The target is Sarcotoxin II-1 from Sarcophaga peregrina.

Target sequence: QKLPVPIPPPSNPPVAVLQNSVATNSKGGQDVSVKLSATNLGNNHVQPIAEVFAEGNTKGGNVLRGATVGVQGHGLGASVTKTQTDTKIKGLDFQPQLSSSTLALQGDRLGASISRDVNRGVSDTFTKSVSANVFRNDNHNLDATVFRSDVRQNNGFNFQKTGGMLDYSHANGHGLNAGLTHFSGIGNQANVGGSSTLFKSNDGSLSLKANAGGSQWLSGPFSNQRDYNVGLSLTHHGCG

Starting binder sequence: QLFFPFSIHIEFRFRSPPKVKKKDGDSEKDIEDLLNFMEIQDQEQDIKQRKQRLLESSKELLQ

Predicted complex (target, then binder):
Amino acid sequence: QKLPVPIPPPSNPPVAVLQNSVATNSKGGQDVSVKLSATNLGNNHVQPIAEVFAEGNTKGGNVLRGATVGVQGHGLGASVTKTQTDTKIKGLDFQPQLSSSTLALQGDRLGASISRDVNRGVSDTFTKSVSANVFRNDNHNLDATVFRSDVRQNNGFNFQKTGGMLDYSHANGHGLNAGLTHFSGIGNQANVGGSSTLFKSNDGSLSLKANAGGSQWLSGPFSNQRDYNVGLSLTHHGCG
Amino acid sequence: QLFFPFSIHIEFRFRSPPKVKKKDGDSEKDIEDLLNFMEIQDQEQDIKQRKQRLLESSKELLQ
């Protein structure tokens, strides 16, 4: 039950932000996205957040779409996000139909989330996670996350994922991340990634980022298998 | 009709999906389950990465 606001404050005008981006996809084509975000919908005690987004790929396939609604205030936040890929390309290969629902809570230094991901006809996954901000100053940020996922595949191949990750970011637009995941009955997988802002326009409305990542299986039937990727993304945003 | 196209030299490296190490003595179903697992993970990873990129940009703008 939410506490009532004692006095209705004057509303500030809402701010709408339109974002467009084009990013490379390691499986081919370019991902083209649009997002509309609304902020400043409330006051200094309770600030609602809402956004909607969609993304497609120039090589075809399904369209990813979703929305987030949430609230923030007094150093706490909560949000619900729903995403879905539900478009089947007529006359072409069957595409995954993945639906995801996530509830997230965020404090100043701690966060938690739960998520349910349904891959229609394929799998159903429930994930719990806890995150902590381990270090923060004007230039550096380091977050740690631990998680557990319970995966039930329709073919009976069930397993759990447990693991953790570290996410480092620098105020200059660079980041590194690393993680380790245990897949029950299968093996362990490590991953690393990084990103760097290569260009940002004078008014900040246009940015170009490079990213790279890799993963390696450390044990099990996939041991020593690796998967690498590099990519670029160009993002433009403005206020409407 | 003439344009002066903007040209950037971009290097992309793409990796094939991970291969499955098959072991003597595994049943055909065990190997099939592992191959199916890997294909499902690859399909879901693509969508997860796209979702994460969209949500990270929201976080940057709405903080």

Every structure and every verdict on binding here comes from computational prediction rather than measurement.

## Candidate 1

Problem: What happens when the binder's helix takes Lys51 to Thr, Arg53 to Leu and Leu55 to Tyr?

Solution: The candidate scores level with the starting binder, which remains the parent sequence. Leu53 gives up arginine's salt bridges to target Asp31 and Glu55, Tyr55 trades target Phe53 for Pro4 and Val5, and Thr51 stays against target Thr83. New contacts at the binder's N-terminus may offset the losses.

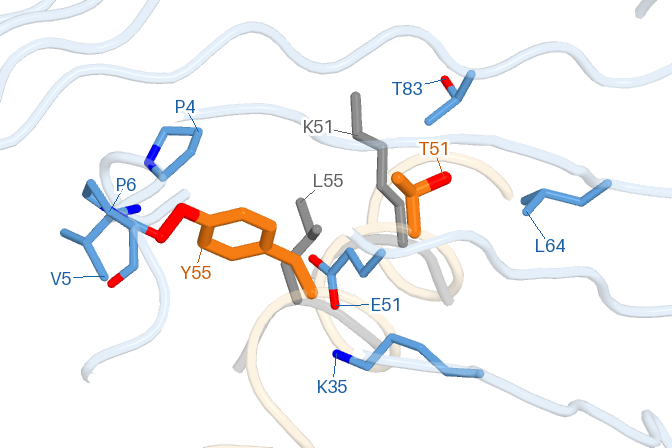
Binder Leu55 to Tyr and Lys51 to Thr, with old side chains gray, new ones orange, and target residues including Pro4, Val5 and Thr83 blue. Each close-up shows one of several predicted models, with close polar atoms joined by dashes; a bond that most other predictions lack is treated as absent in the text.

## Candidate 2

Problem: How does the binder fare with Phe14 to Glu and Arg15 to Lys in its second strand, plus Ile47 to Val and Lys51 to Leu in its helix?

Solution: It scores far below the parent sequence. No reliable pose emerges, so only the old contacts offer clues: Arg15 lies against target Asp227, and Ile47 against target Thr85, Pro96 and Leu98, a patch that valine may fill less well.

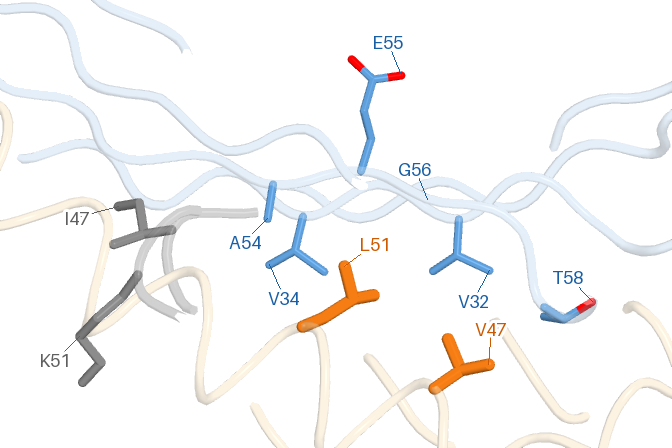
Lys51 to Leu and Ile47 to Val, with the old binder overlaid on the new pose, near target Val32, Val34 and Glu55.

## Candidate 3

Problem: What follows from Phe12 to Thr in the second strand, Lys19 to His in a loop, and Phe37 to Gly and Gln43 to Val in the helix?

Solution: The prediction is about unchanged, and the parent sequence stays. Glycine removes the ring nestled among target Phe157, Phe159, Phe183, Ile186, Trp217 and Phe222. However, the pose shifts, Val43 reaches target Thr87 and Ile89, and His19 settles against target Gln225, which may compensate.

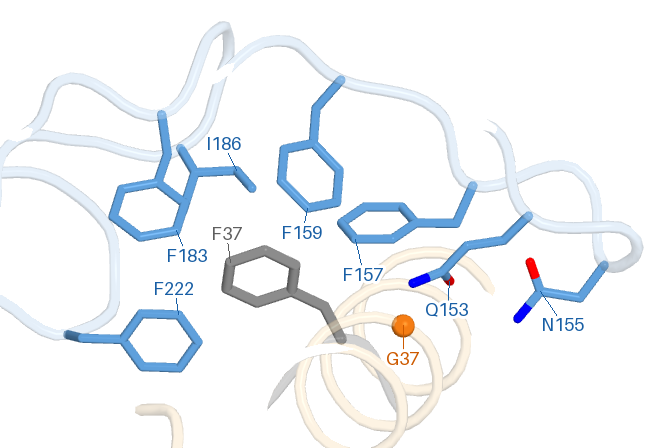
Phe37 to Gly, with target Gln153, Phe157, Phe159, Phe183 and Phe222.

## Candidate 4

Problem: Do Arg13 to Leu in the second strand, Val20 to Leu in a loop and Asp46 to Gln in the helix make a difference?

Solution: The modelled interaction probably gets weaker. Leu20 gains packing with target Pro221 and Phe222, but position 46 loses its hydrogen bond to target Asn25, and binder Asp42 its salt bridge to target Lys27. These polar losses may outweigh the packing.

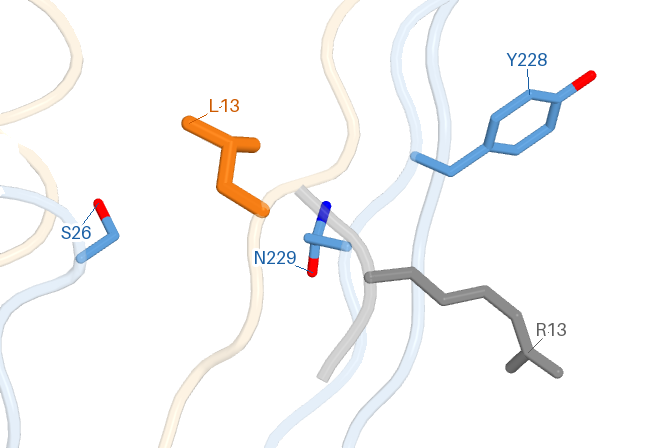
Arg13 to Leu, with the old binder overlaid on the new pose, near target Ser26, Tyr228 and Asn229.

## Candidate 5

Problem: What if Arg15 to Lys in the second strand accompanies Gln43 to Ala, Ile47 to Val and Lys51 to Leu in the helix?

Solution: The result is a large predicted loss, with no dependable pose. The mutations at 15, 47 and 51 recur from candidate 2, which casts suspicion on that group without singling out a member.

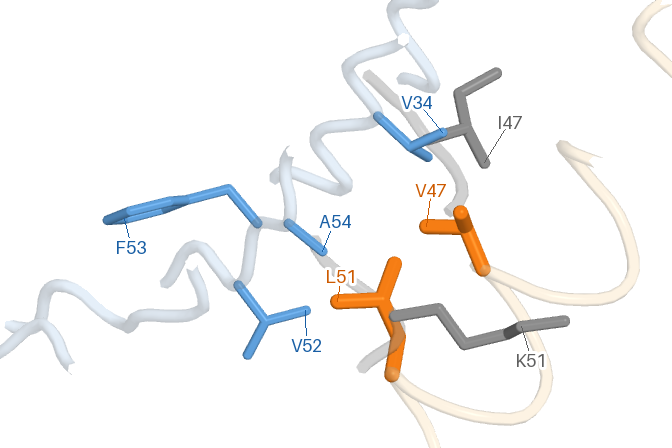
Lys51 to Leu and Ile47 to Val, with the old binder overlaid on the new pose, near target Val34, Val52 and Phe53.

## Candidate 6

Problem: How do Arg15 to Asn in the second strand and Leu34 to Ile in the helix perform?

Solution: The pair underperforms in silico. Asn15 still meets target Asp227, and Ile34 still meets target Pro221 and Phe222, so the contacts explain little. Removing a positive charge beside the aspartate is one possible cause, and isoleucine's different branching is another.

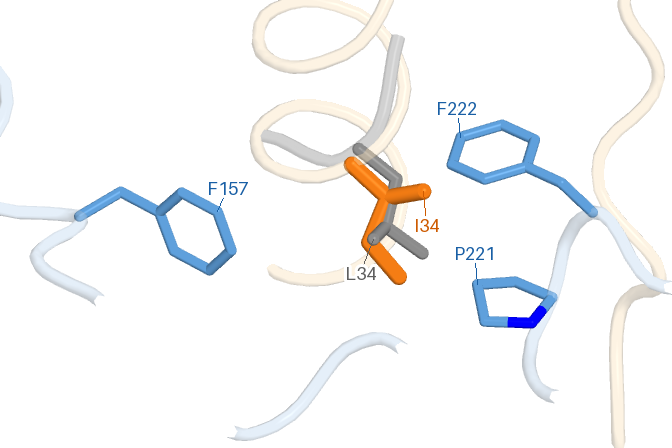
Leu34 to Ile, with target Phe157, Pro221 and Phe222.

## Candidate 7

Problem: What comes of Leu2 to Phe in the first strand, Ile10 to Phe in the second and Asp26 to Tyr in a loop?

Solution: This candidate scores above the parent sequence and replaces it. Phe2 and Tyr26, at previously unengaged positions, rest on target Ala16 and Pro221 respectively. Where isoleucine only grazes target Leu232, Phe10 pairs with its backbone and touches target Thr24. The broad rings plausibly add buried surface, though they share the credit.

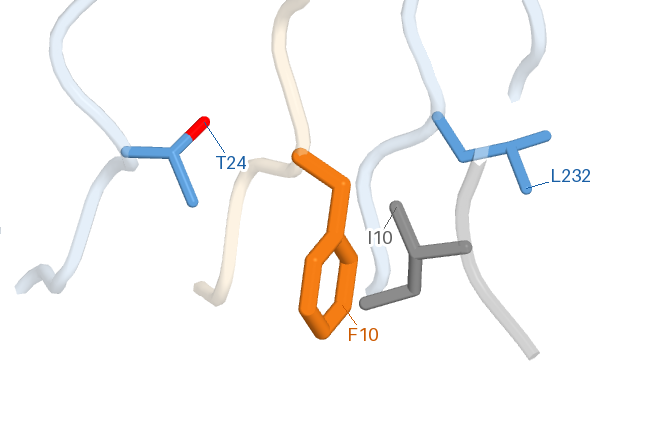
Ile10 to Phe, with the old binder overlaid on the new pose, near target Thr24 and Leu232.

## Candidate 8

Problem: Where do Phe3 to Tyr in the first strand and Gln43 to Ala in the helix leave the binder?

Solution: The pair is computed to be neutral and is not kept. Tyr3 preserves the backbone hydrogen bonds to target Ala16 and Leu18, while position 43 exchanges target Pro96 for Phe94. Either ring appears to suit the strand pairing.

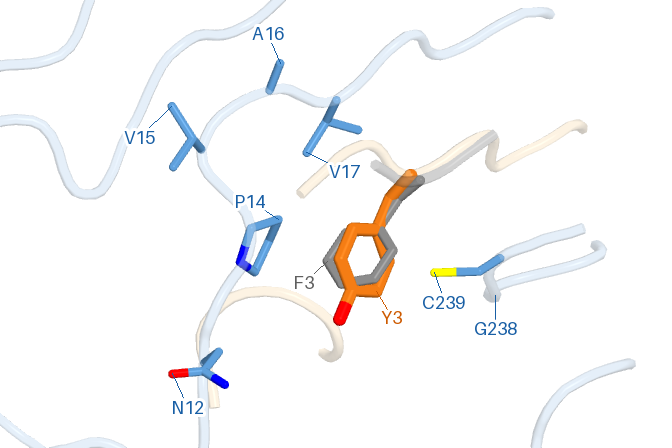
Phe3 to Tyr, with target Pro14, Ala16, Val17 and Cys239.

## Candidate 9

Problem: What is the effect of Met38 to Lys and Leu54 to Ile, both in the helix?

Solution: A slight predicted gain makes this the new parent sequence. Ile54 keeps target Phe53, leaves Leu64 and adds Ser33, Lys35 and Glu55 as packing partners. Lys38 keeps target Phe222 but loses Trp217. Isoleucine may fit this sheet surface more closely, although neither mutation is tested alone.

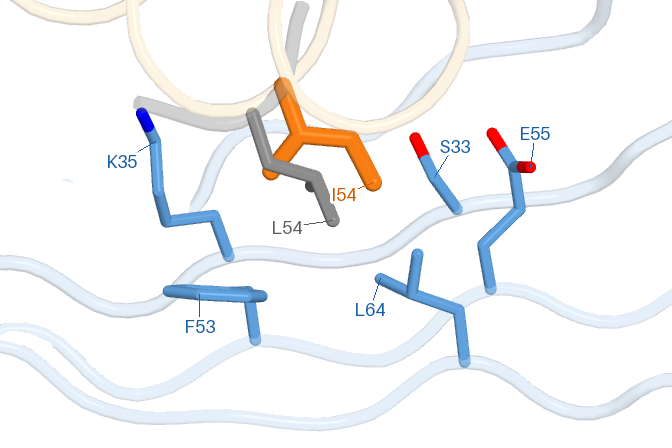
Leu54 to Ile, with target Ser33, Lys35, Phe53, Glu55 and Leu64.

## Candidate 10

Problem: How do the loop mutations Ser16 to Ala and Ser57 to Gln combine with the helix mutations Asp42 to Asn and Lys51 to Leu?

Solution: The combination is computed to be unfavorable. Ala16 loses serine's hydrogen bonds to target Arg226, and position 57 loses its side-chain bonds to target Gln19 and Lys35, while Leu51 picks up target Phe53. Some backbone pairing at binder Gln1 also disappears, so lost hydrogen bonding may contribute.

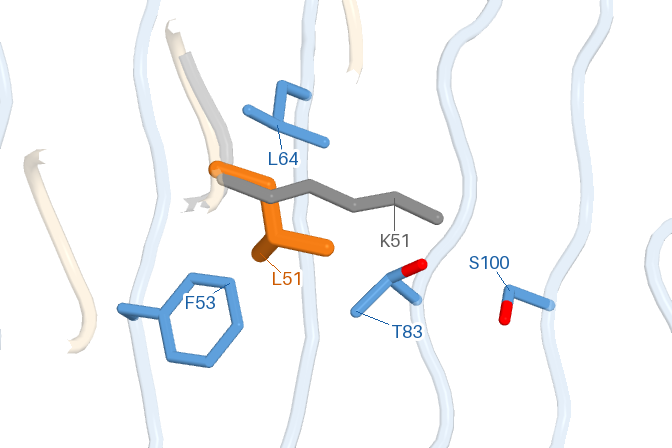
Lys51 to Leu, with target Phe53, Leu64, Thr83 and Ser100.

## Candidate 11

Problem: What if Ser16 to Ala and Ser57 to Gln instead come with Gln43 to Ala in the helix?

Solution: The candidate roughly ties in silico, leaving the parent sequence in place. Here Ala16 retains backbone pairing with target Arg226, Gln57 hydrogen-bonds to target Gln19, and Ala43 gains target Phe94 and Pro96. The two loop mutations therefore seem tolerable in this setting.

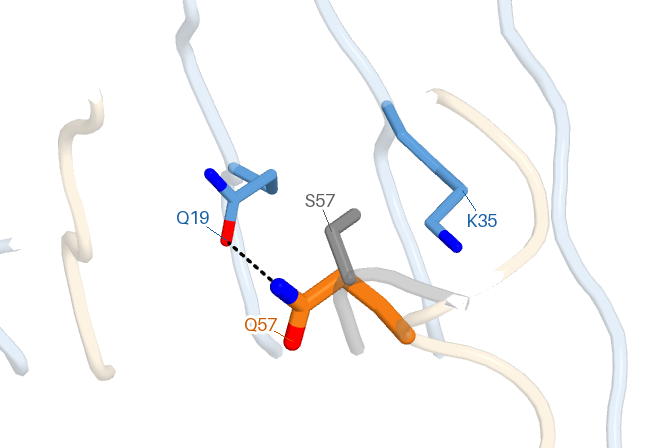
Ser57 to Gln, with target Gln19 and Lys35.

## Candidate 12

Problem: How does the binder respond to Lys51 to Leu and Glu56 to Asn in its helix?

Solution: The modelled interaction holds steady, and the parent sequence stays. Leu51 keeps target Leu64 and Thr83 and adds Phe53, while position 56 remains unengaged. Leucine can apparently stand in for lysine's hydrocarbon stem, suggesting that the earlier losses involve its companion mutations.

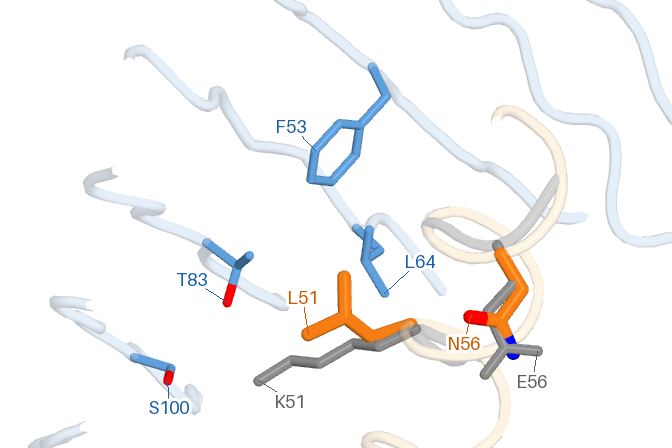
Lys51 to Leu and Glu56 to Asn, with target Phe53, Leu64 and Thr83.

## Candidate 13

Problem: What do Pro5 to Thr and Val20 to Ile in loops achieve with His9 to Tyr in the second strand?

Solution: They bring no clear predicted change and are set aside. Thr5 still pairs with the backbone of target Asn20, and Tyr9 with target Val22 and Thr24, while Ile20 loosens from target Phe222. Backbone bonds can survive a side-chain swap, which may explain the tolerance.

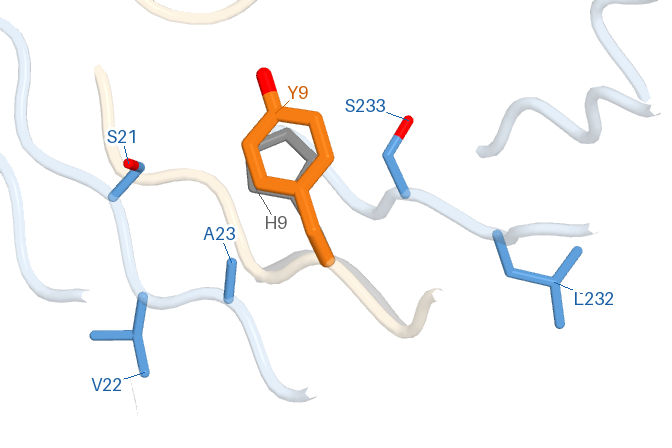
His9 to Tyr, with target Ser21, Val22, Ala23 and Ser233.

## Candidate 14

Problem: What results from Lys38 to Trp, Arg50 to Met and Lys51 to Ile, all in the helix?

Solution: The modelled interaction gets far weaker, and the binder cannot be placed with confidence. Methionine cannot reproduce Arg50's salt bridge to target Glu55, a plausible cause. Tryptophan might also crowd target Phe222, and every one of these mutations removes a positive charge.

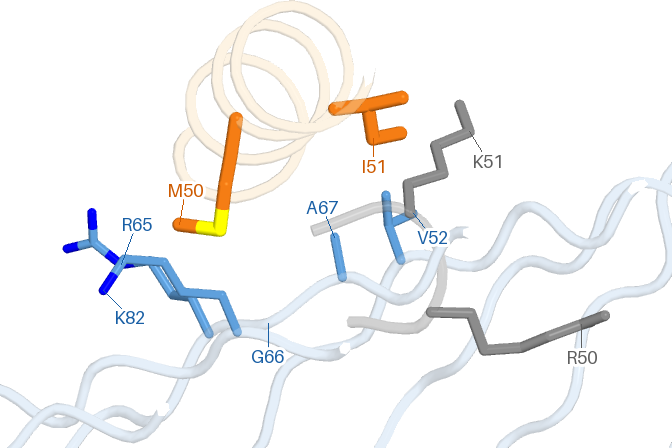
Arg50 to Met and Lys51 to Ile, with the old binder overlaid on the new pose, near target Val52, Arg65 and Lys82.

## Candidate 15

Problem: How does the binder fare with Phe3 to Tyr in the first strand, Gln41 to Tyr and Gln43 to Ala in the helix, and Ser57 to Gln just beyond it?

Solution: It outperforms the parent sequence in silico and takes its place. Where glutamine only skims the surface, Tyr41 lies against target Phe183 and hydrogen-bonds to target Gln189, as suits a ring with a polar tip. Tyr3 adds target Cys239, and Gln57 bonds to target Ser21. The other mutations have all appeared in neutral candidates, so Tyr41 is the likeliest contributor, though it is never isolated.

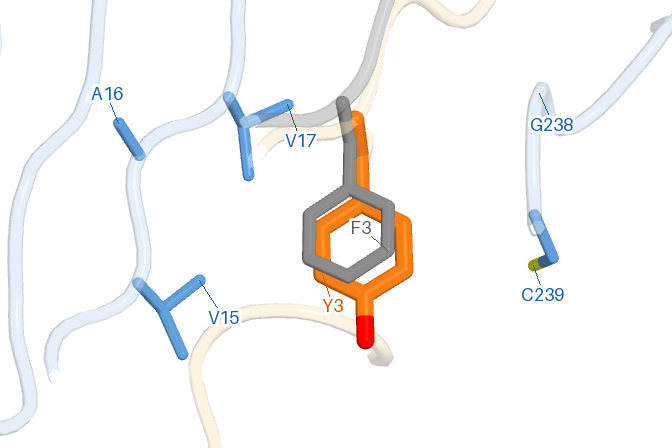
Phe3 to Tyr, with target Val15, Ala16, Val17 and Cys239.

## What the target wants

Candidate 15, which also carries the mutations of candidates 7 and 9, is the best design and scores far above the start.

Final binder sequence: QFYFPFSIHFEFRFRSPPKVKKKDGYSEKDIEDLLNFKEIYDAEQDIKQRKQRILEQSKELLQ

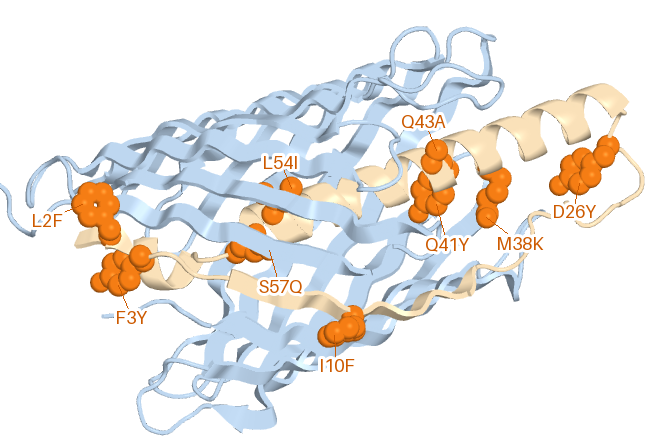
The final complex, with the target pale blue, the binder pale orange and side chains that differ from the start as orange spheres.

The predictions favor a binder whose first sixteen residues pair, backbone to backbone, with target stretches Pro14 to Thr24 and Arg226 to His236. Aromatic side chains suit binder positions 2, 3 and 10, and loop position 26.

Along the helix, they favor tyrosine at 41 beside target Phe183, isoleucine at 47 against target Pro96 and Leu98, arginine at 50 opposite target Glu55, and isoleucine at 54 on target Phe53. Binder Phe37 occupies an aromatic cluster, although one shifted pose manages without it, and position 51 can accept lysine, threonine or leucine.

They argue against replacing binder Arg15 beside target Asp227, shortening binder Ile47 or neutralizing binder Arg50, and more tentatively against neutralizing binder Asp42 or Asp46. Each of these preferences is inferred from mutations made in groups.